Designing a minibinder against Cas2

The target is the CRISPR-associated endoribonuclease Cas2 from Vineibacter terrae.

Target sequence: MTAVRTRYLVCYDVSDPSIRRMARRLTRLRNALKEDCLPVQYSVFLGDFTLAGCRGALTRIARIIDPSRDDVRLYPLPVNLQVHVIGRPILPDGIYTPIRHWTEPEGNAPR

Starting binder sequence: NDDDELYSMEVTIKGGVAKQVVKDEDGNIVLIIETDVPEEPDTPEKKKAMKDLKKLKKIGKVSRKAIIELIIKFIINVAILSQN

Every structure and binding outcome described here is a computed prediction, not a measurement.

The binder's I32, in strand 3, lies against the target's H84 and shares a backbone hydrogen bond with it. How should I32L rank against the starting design? Below it in predicted binding, so the start remains the incumbent, the best design so far. Leucine keeps both interactions, but the binder's neighboring L31 loses touch with target V85, suggesting a subtle change in how the strand sits.

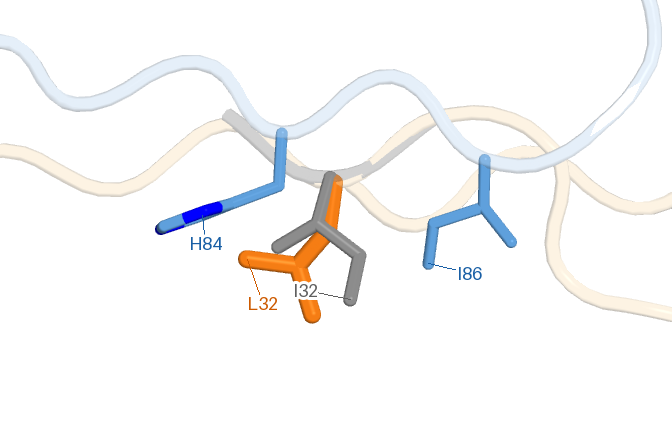
I32L beside target H84 and I86, with the old side chain gray, the new one orange and target residues blue. Each close-up shows one of several predicted models, with close polar atoms joined by dashes; only those that persist from model to model count as bonds in the text.

In binder helix 2, I75 rests against the target's L9 and I95. Would I75Y bind less well than the incumbent? Yes, it is predicted to bind far less well. The design cannot be placed reliably on the target, perhaps because a large ring with a polar tip does not fit this hydrophobic pocket.

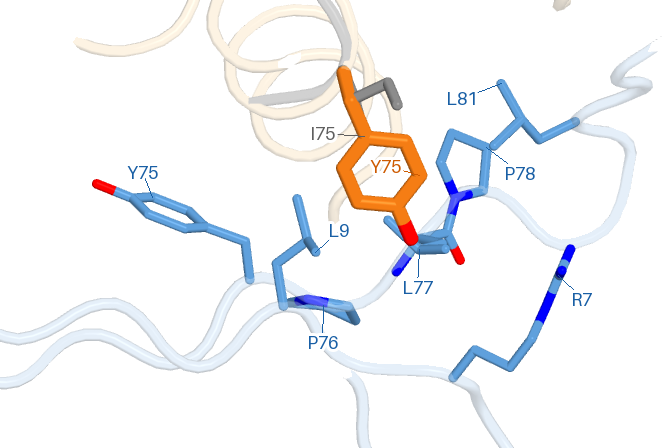
I75Y laid onto the earlier design's pose, near target L9, Y75, L77 and L81.

If you try I75L at that same spot beside target L9 and I95, what do you anticipate? The prediction is an improvement, and this design becomes the incumbent. Leucine keeps the target's L9 and reaches L77 and L81 in place of I95. Since leucine and isoleucine are the same size, the gain probably comes from shape, with the branch sitting farther from the backbone.

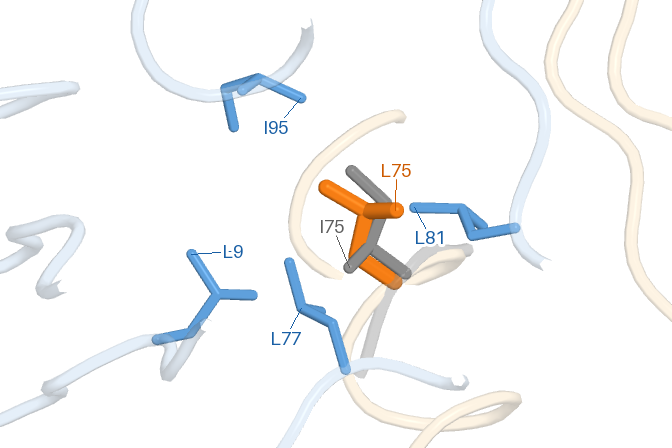
I75L among target L9, L77, L81 and I95.

The binder's loop residue D2 forms a salt bridge with target R88, while its D36, in strand 3, touches and hydrogen-bonds to target N80. What happens to binding with D2L/D36S? It is expected to stay put, and the incumbent is kept. Leucine finds no lasting partner, while serine preserves the hydrogen bond. Neither negative charge seems essential.

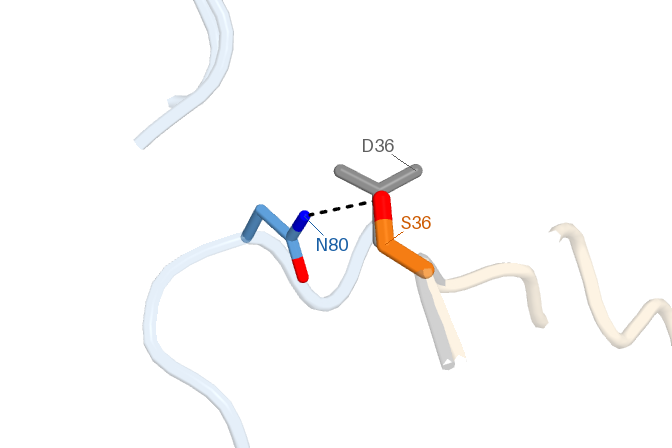
D36S beside target N80.

S82, in binder helix 2, sits against the target's P78. Where should S82L rank relative to the incumbent? Far below it, by prediction. Leucine still meets that proline, but binder T35 loses its packing with target P78, as does binder D36 with target N80. The larger side chain may be wedging the end of strand 3 away.

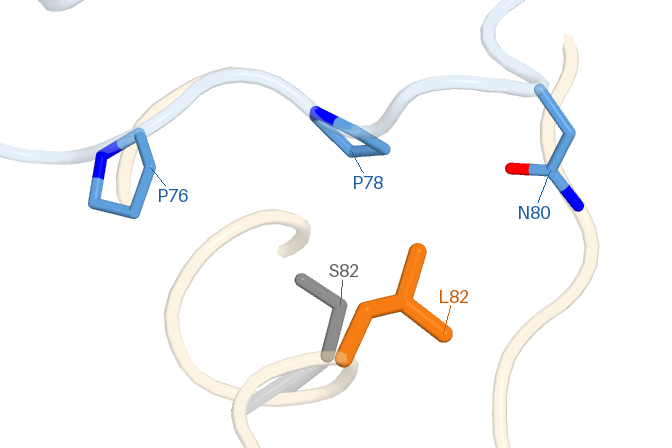
S82L near target P76, P78 and N80.

A turn earlier in the binder's helix, A79 touches the target's Y75. Would A79D weaken binding? Yes, the predicted loss is large. No dependable arrangement of the complex emerges. A plausible reason is that aspartate brings a charge into a tight space where it must shed water without finding a partner.

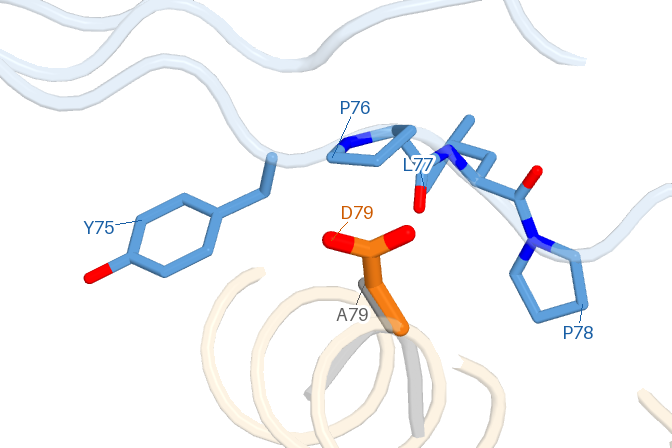
A79D laid onto the earlier design's pose, with target Y75, P76, L77 and P78.

The binder's E69, in helix 2, only grazes target Q41, and its D36 touches and hydrogen-bonds to target N80. What would you expect from D36S/E69K? Essentially no change in modelled binding, so neither change is adopted. Serine again holds the hydrogen bond, and lysine stays as peripheral as the glutamate it replaces.

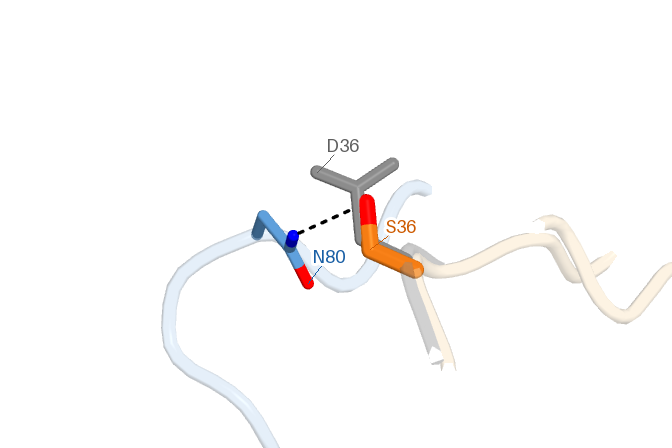
The D36S change of this pair, with target N80.

L31, in binder strand 3, brushes the target's V83, H84, V85 and Y96. What happens to binding with L31K? It is predicted to fall steeply, and the binder has no trustworthy placement. Light as these contacts are, the surroundings are largely nonpolar and probably unsuited to a charge. The leucine may also support the binder's own fold.

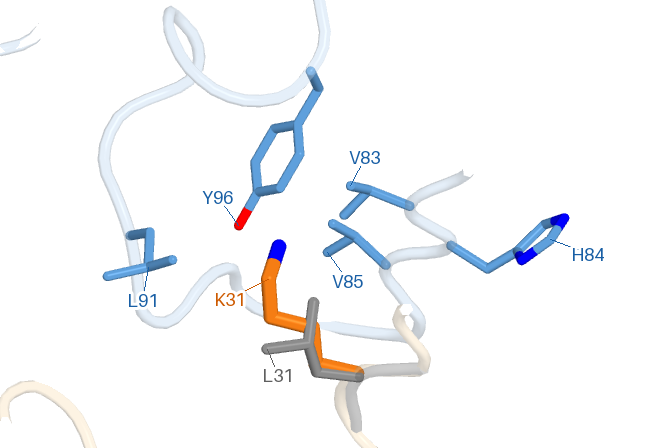
L31K laid onto the earlier design's pose, amid target V83, H84, V85, L91 and Y96.

The incumbent's L75 nestles among target L9, L77 and L81. How should L75E rank? Far below the incumbent in the prediction. The complex is too uncertain to read contacts from, but burying a carboxylate among leucines would be costly, since their side chains offer neither a countercharge nor hydrogen bonds.

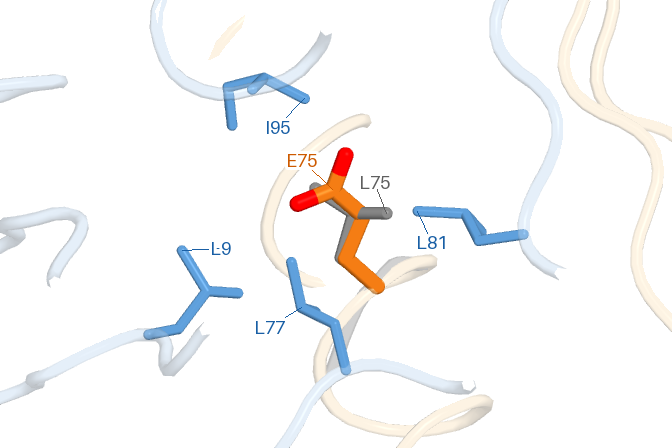
L75E laid onto the earlier design's pose, among target L9, L77, L81 and I95.

The binder's I59, in strand 4, makes no consistent contact with the target. Would I59Q bind less well than the incumbent? No, it is predicted to bind about as well, and the incumbent stays. Glutamine also stays clear of the target, which likely explains why the added polarity matters little.

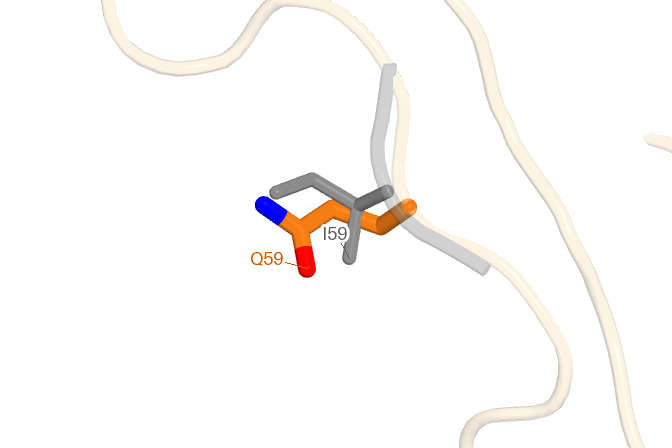
I59Q, with no target residue close enough to draw.

I80, in binder helix 2, leans on the target's Y75. If you try I80W, what do you anticipate? Essentially the same computed binding, so the change is not kept. Tryptophan meets the same tyrosine and gains no other partner. There seems to be room for bulk here, but no reward for it.

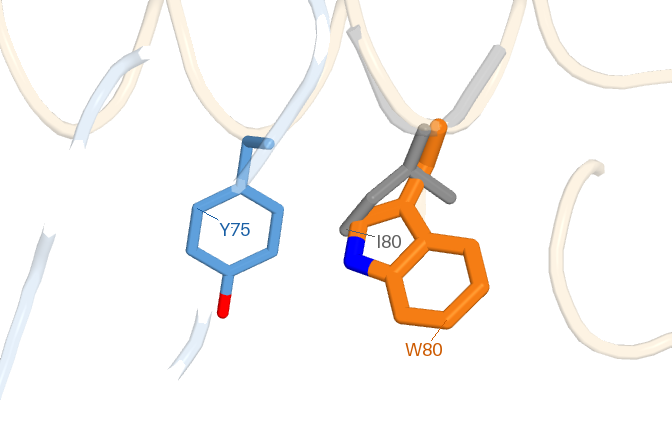
I80W beside target Y75.

Back in strand 3, binder I32 holds target H84 through both backbone and side chain. What does I32Y do to binding? The prediction stays put, as does the incumbent. Tyrosine keeps those interactions and adds target W102. Binder I29 trades target I86 for E104, and binder L31 gains target I90 and L91, while binder T35 and L75 lose target P78 and L9, respectively. The gains and losses may simply cancel.

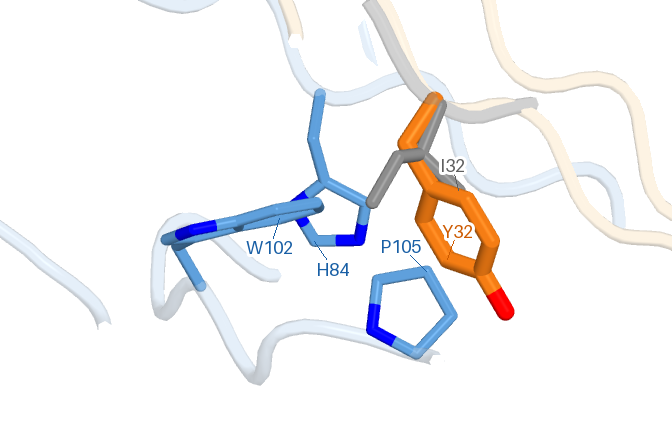
I32Y with the old binder laid onto the new pose, near target H84, W102 and P105.

The binder's E69 lies at the edge of contact with target Q41. How should E69K alone rank? Level with the incumbent in predicted binding, and it is set aside. Lysine also just skims the glutamine, so the sign of the charge appears unimportant here.

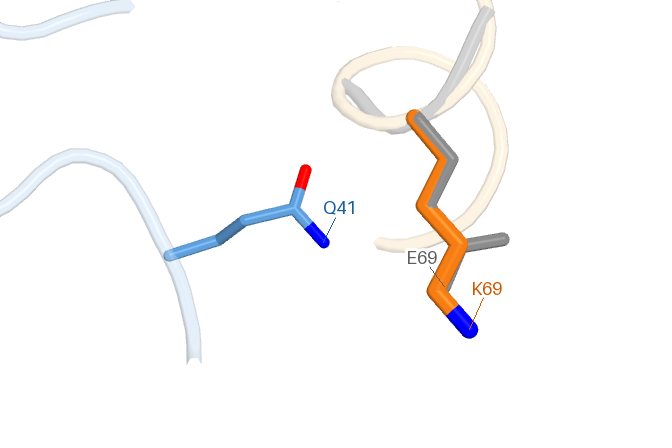
E69K beside target Q41.

I76, in binder helix 2, also rests on the target's Y75. Would trimming it with I76V weaken binding? No, modelled binding is about the same, and the incumbent stands. Valine, a carbon shorter, still reaches the tyrosine and apparently supplies enough nonpolar surface.

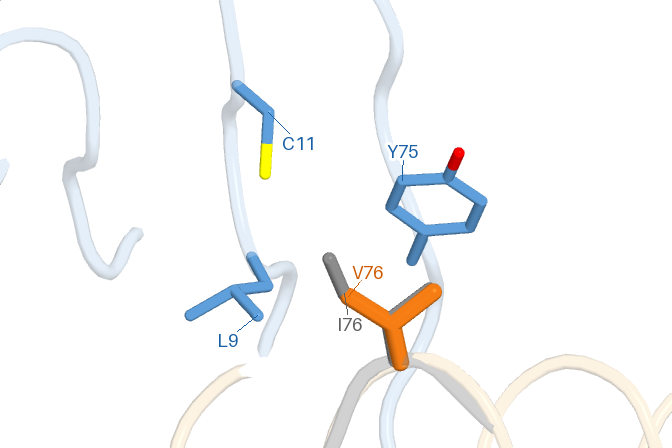
I76V near target L9, C11 and Y75.

The binder's loop residue I29 lies against target I86. What outcome would you expect from I29E? Essentially no predicted change, so it is not carried forward. Glutamate only brushes that isoleucine, while binder R64 gains contact with target I90. The loop may be exposed enough for the charge to remain in water.

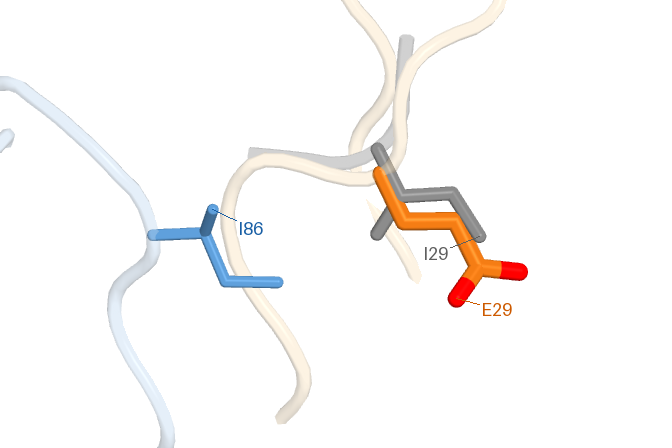
I29E beside target I86.

Binder S82 offers target P78 a small, polar side chain. What happens to binding with S82R? It is predicted to drop sharply. Arginine keeps the proline contact and even hydrogen-bonds to target N80, and binder L75 gains target I95, yet binder T35 again parts from target P78. That loss also occurs harmlessly with I32Y, so it is not a full explanation. Because leucine and arginine both fare badly here, size is the likeliest problem.

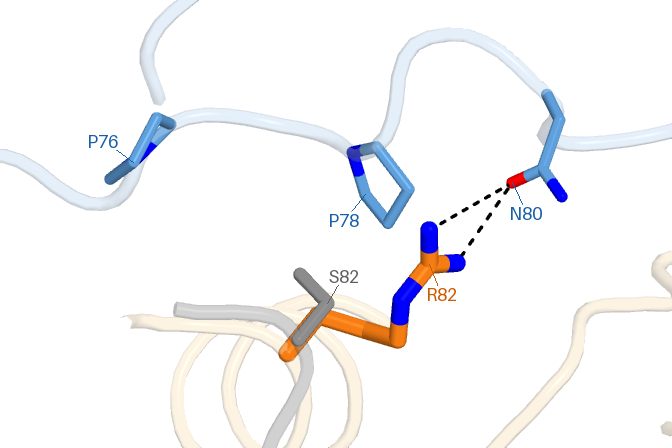
S82R near target P76, P78 and N80.

In helix 2, binder A79 touches target Y75, and binder E69 grazes target Q41. How should E69K/A79S rank against the incumbent? Above it in predicted binding, and both changes pass into the new incumbent. Serine keeps the tyrosine contact and adds a hydrogen bond to the backbone of target P76, while lysine remains marginal. Since E69K alone is neutral, A79S probably brings the gain, its small, uncharged hydroxyl finding a partner where aspartate seems not to fit.

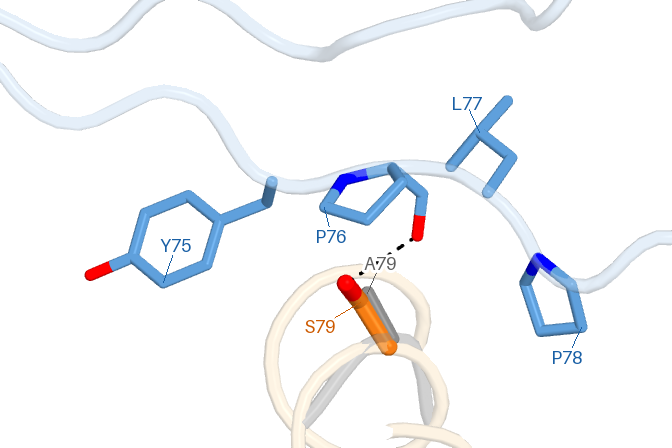
A79S with target Y75, P76, L77 and P78.

The binder's E34, in strand 3, pairs through its backbone with target Q82, and its L75 now touches target L9, L77, L81 and I95. Would E34R/L75I bind less well? Yes, according to the prediction, so the incumbent holds. Arginine keeps the backbone bond, but isoleucine lets go of target L81 and I95, and binder I32 no longer packs against target H84. Undoing the helpful I75L is a plausible cause, though the effects of the two changes cannot be separated.

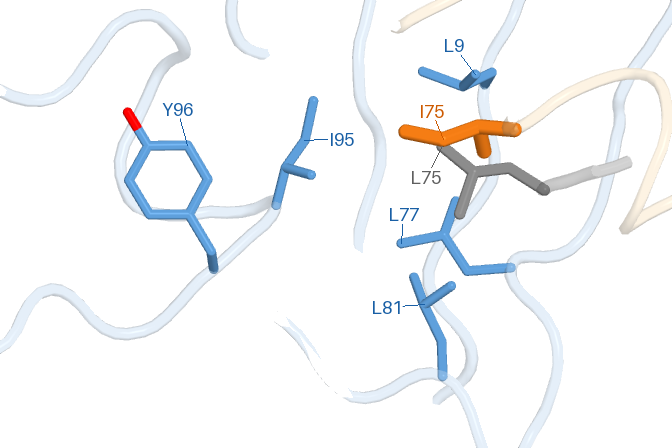
L75I among target L9, L77, L81, I95 and Y96.

Binder D2 has its salt bridge to target R88, and binder L31 lightly touches target V83, H84, V85 and Y96. If you try D2P/L31M, what do you anticipate? Essentially no change in computed binding, and the pair is not kept. Proline gives up the salt bridge, methionine settles against target V83 and L91, and binder I29 loses target I86. Unlike lysine, methionine preserves the nonpolar character that this strand position seems to need.

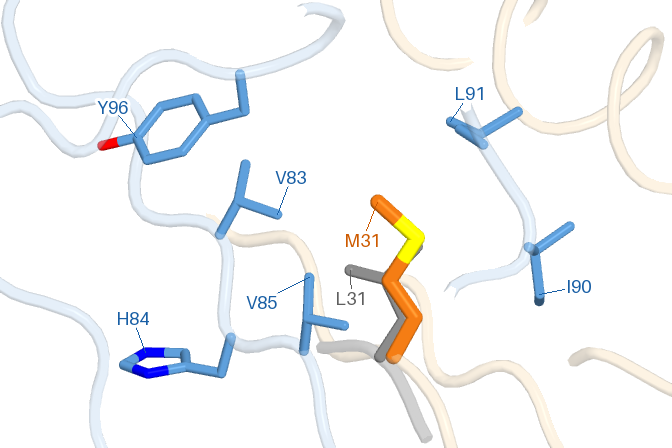
L31M amid target V83, H84, V85, I90, L91 and Y96.

The best design overall carries E69K/I75L/A79S and is predicted to bind far better than the start, with a confidently modelled interface.

Final binder sequence: NDDDELYSMEVTIKGGVAKQVVKDEDGNIVLIIETDVPEEPDTPEKKKAMKDLKKLKKIGKVSRKAIIKLIIKFLINVSILSQN

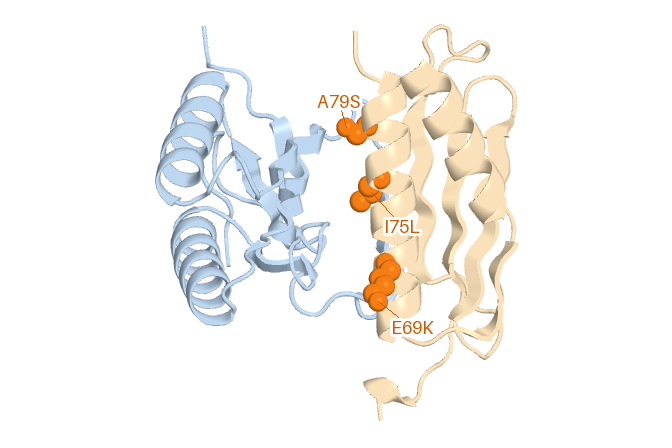
The whole final complex, with the target pale blue, the binder pale orange and the side chains changed by E69K/I75L/A79S as orange spheres.

The predictions favor a binder that pairs a strand with the target's own and lays a helix over the adjoining hydrophobic surface. The backbones of binder V30, I32 and E34 bond to target I86, H84 and Q82, while binder I33 covers target L81 and V83, and binder T35 and D36 hydrogen-bond to target N80. Along this binder strand, position 31 appears to need a nonpolar side chain, and position 32 does better with isoleucine or tyrosine than with leucine.

On the binder's helix, the predictions favor leucine at 75 for the pocket formed by target L9, L77, L81 and I95, serine at 79 to reach the backbone of target P76, and a small residue at 82 beside target P78. Binder I68 and I72 add nonpolar contacts, though neither is varied here. There is more freedom at binder positions 2, 29, 36, 59 and 69, and room for a different hydrophobic size at 76 and 80. The changes to avoid in the binder are lysine at 31, an acidic side chain at 75 or 79, tyrosine at 75, and bulk at 82.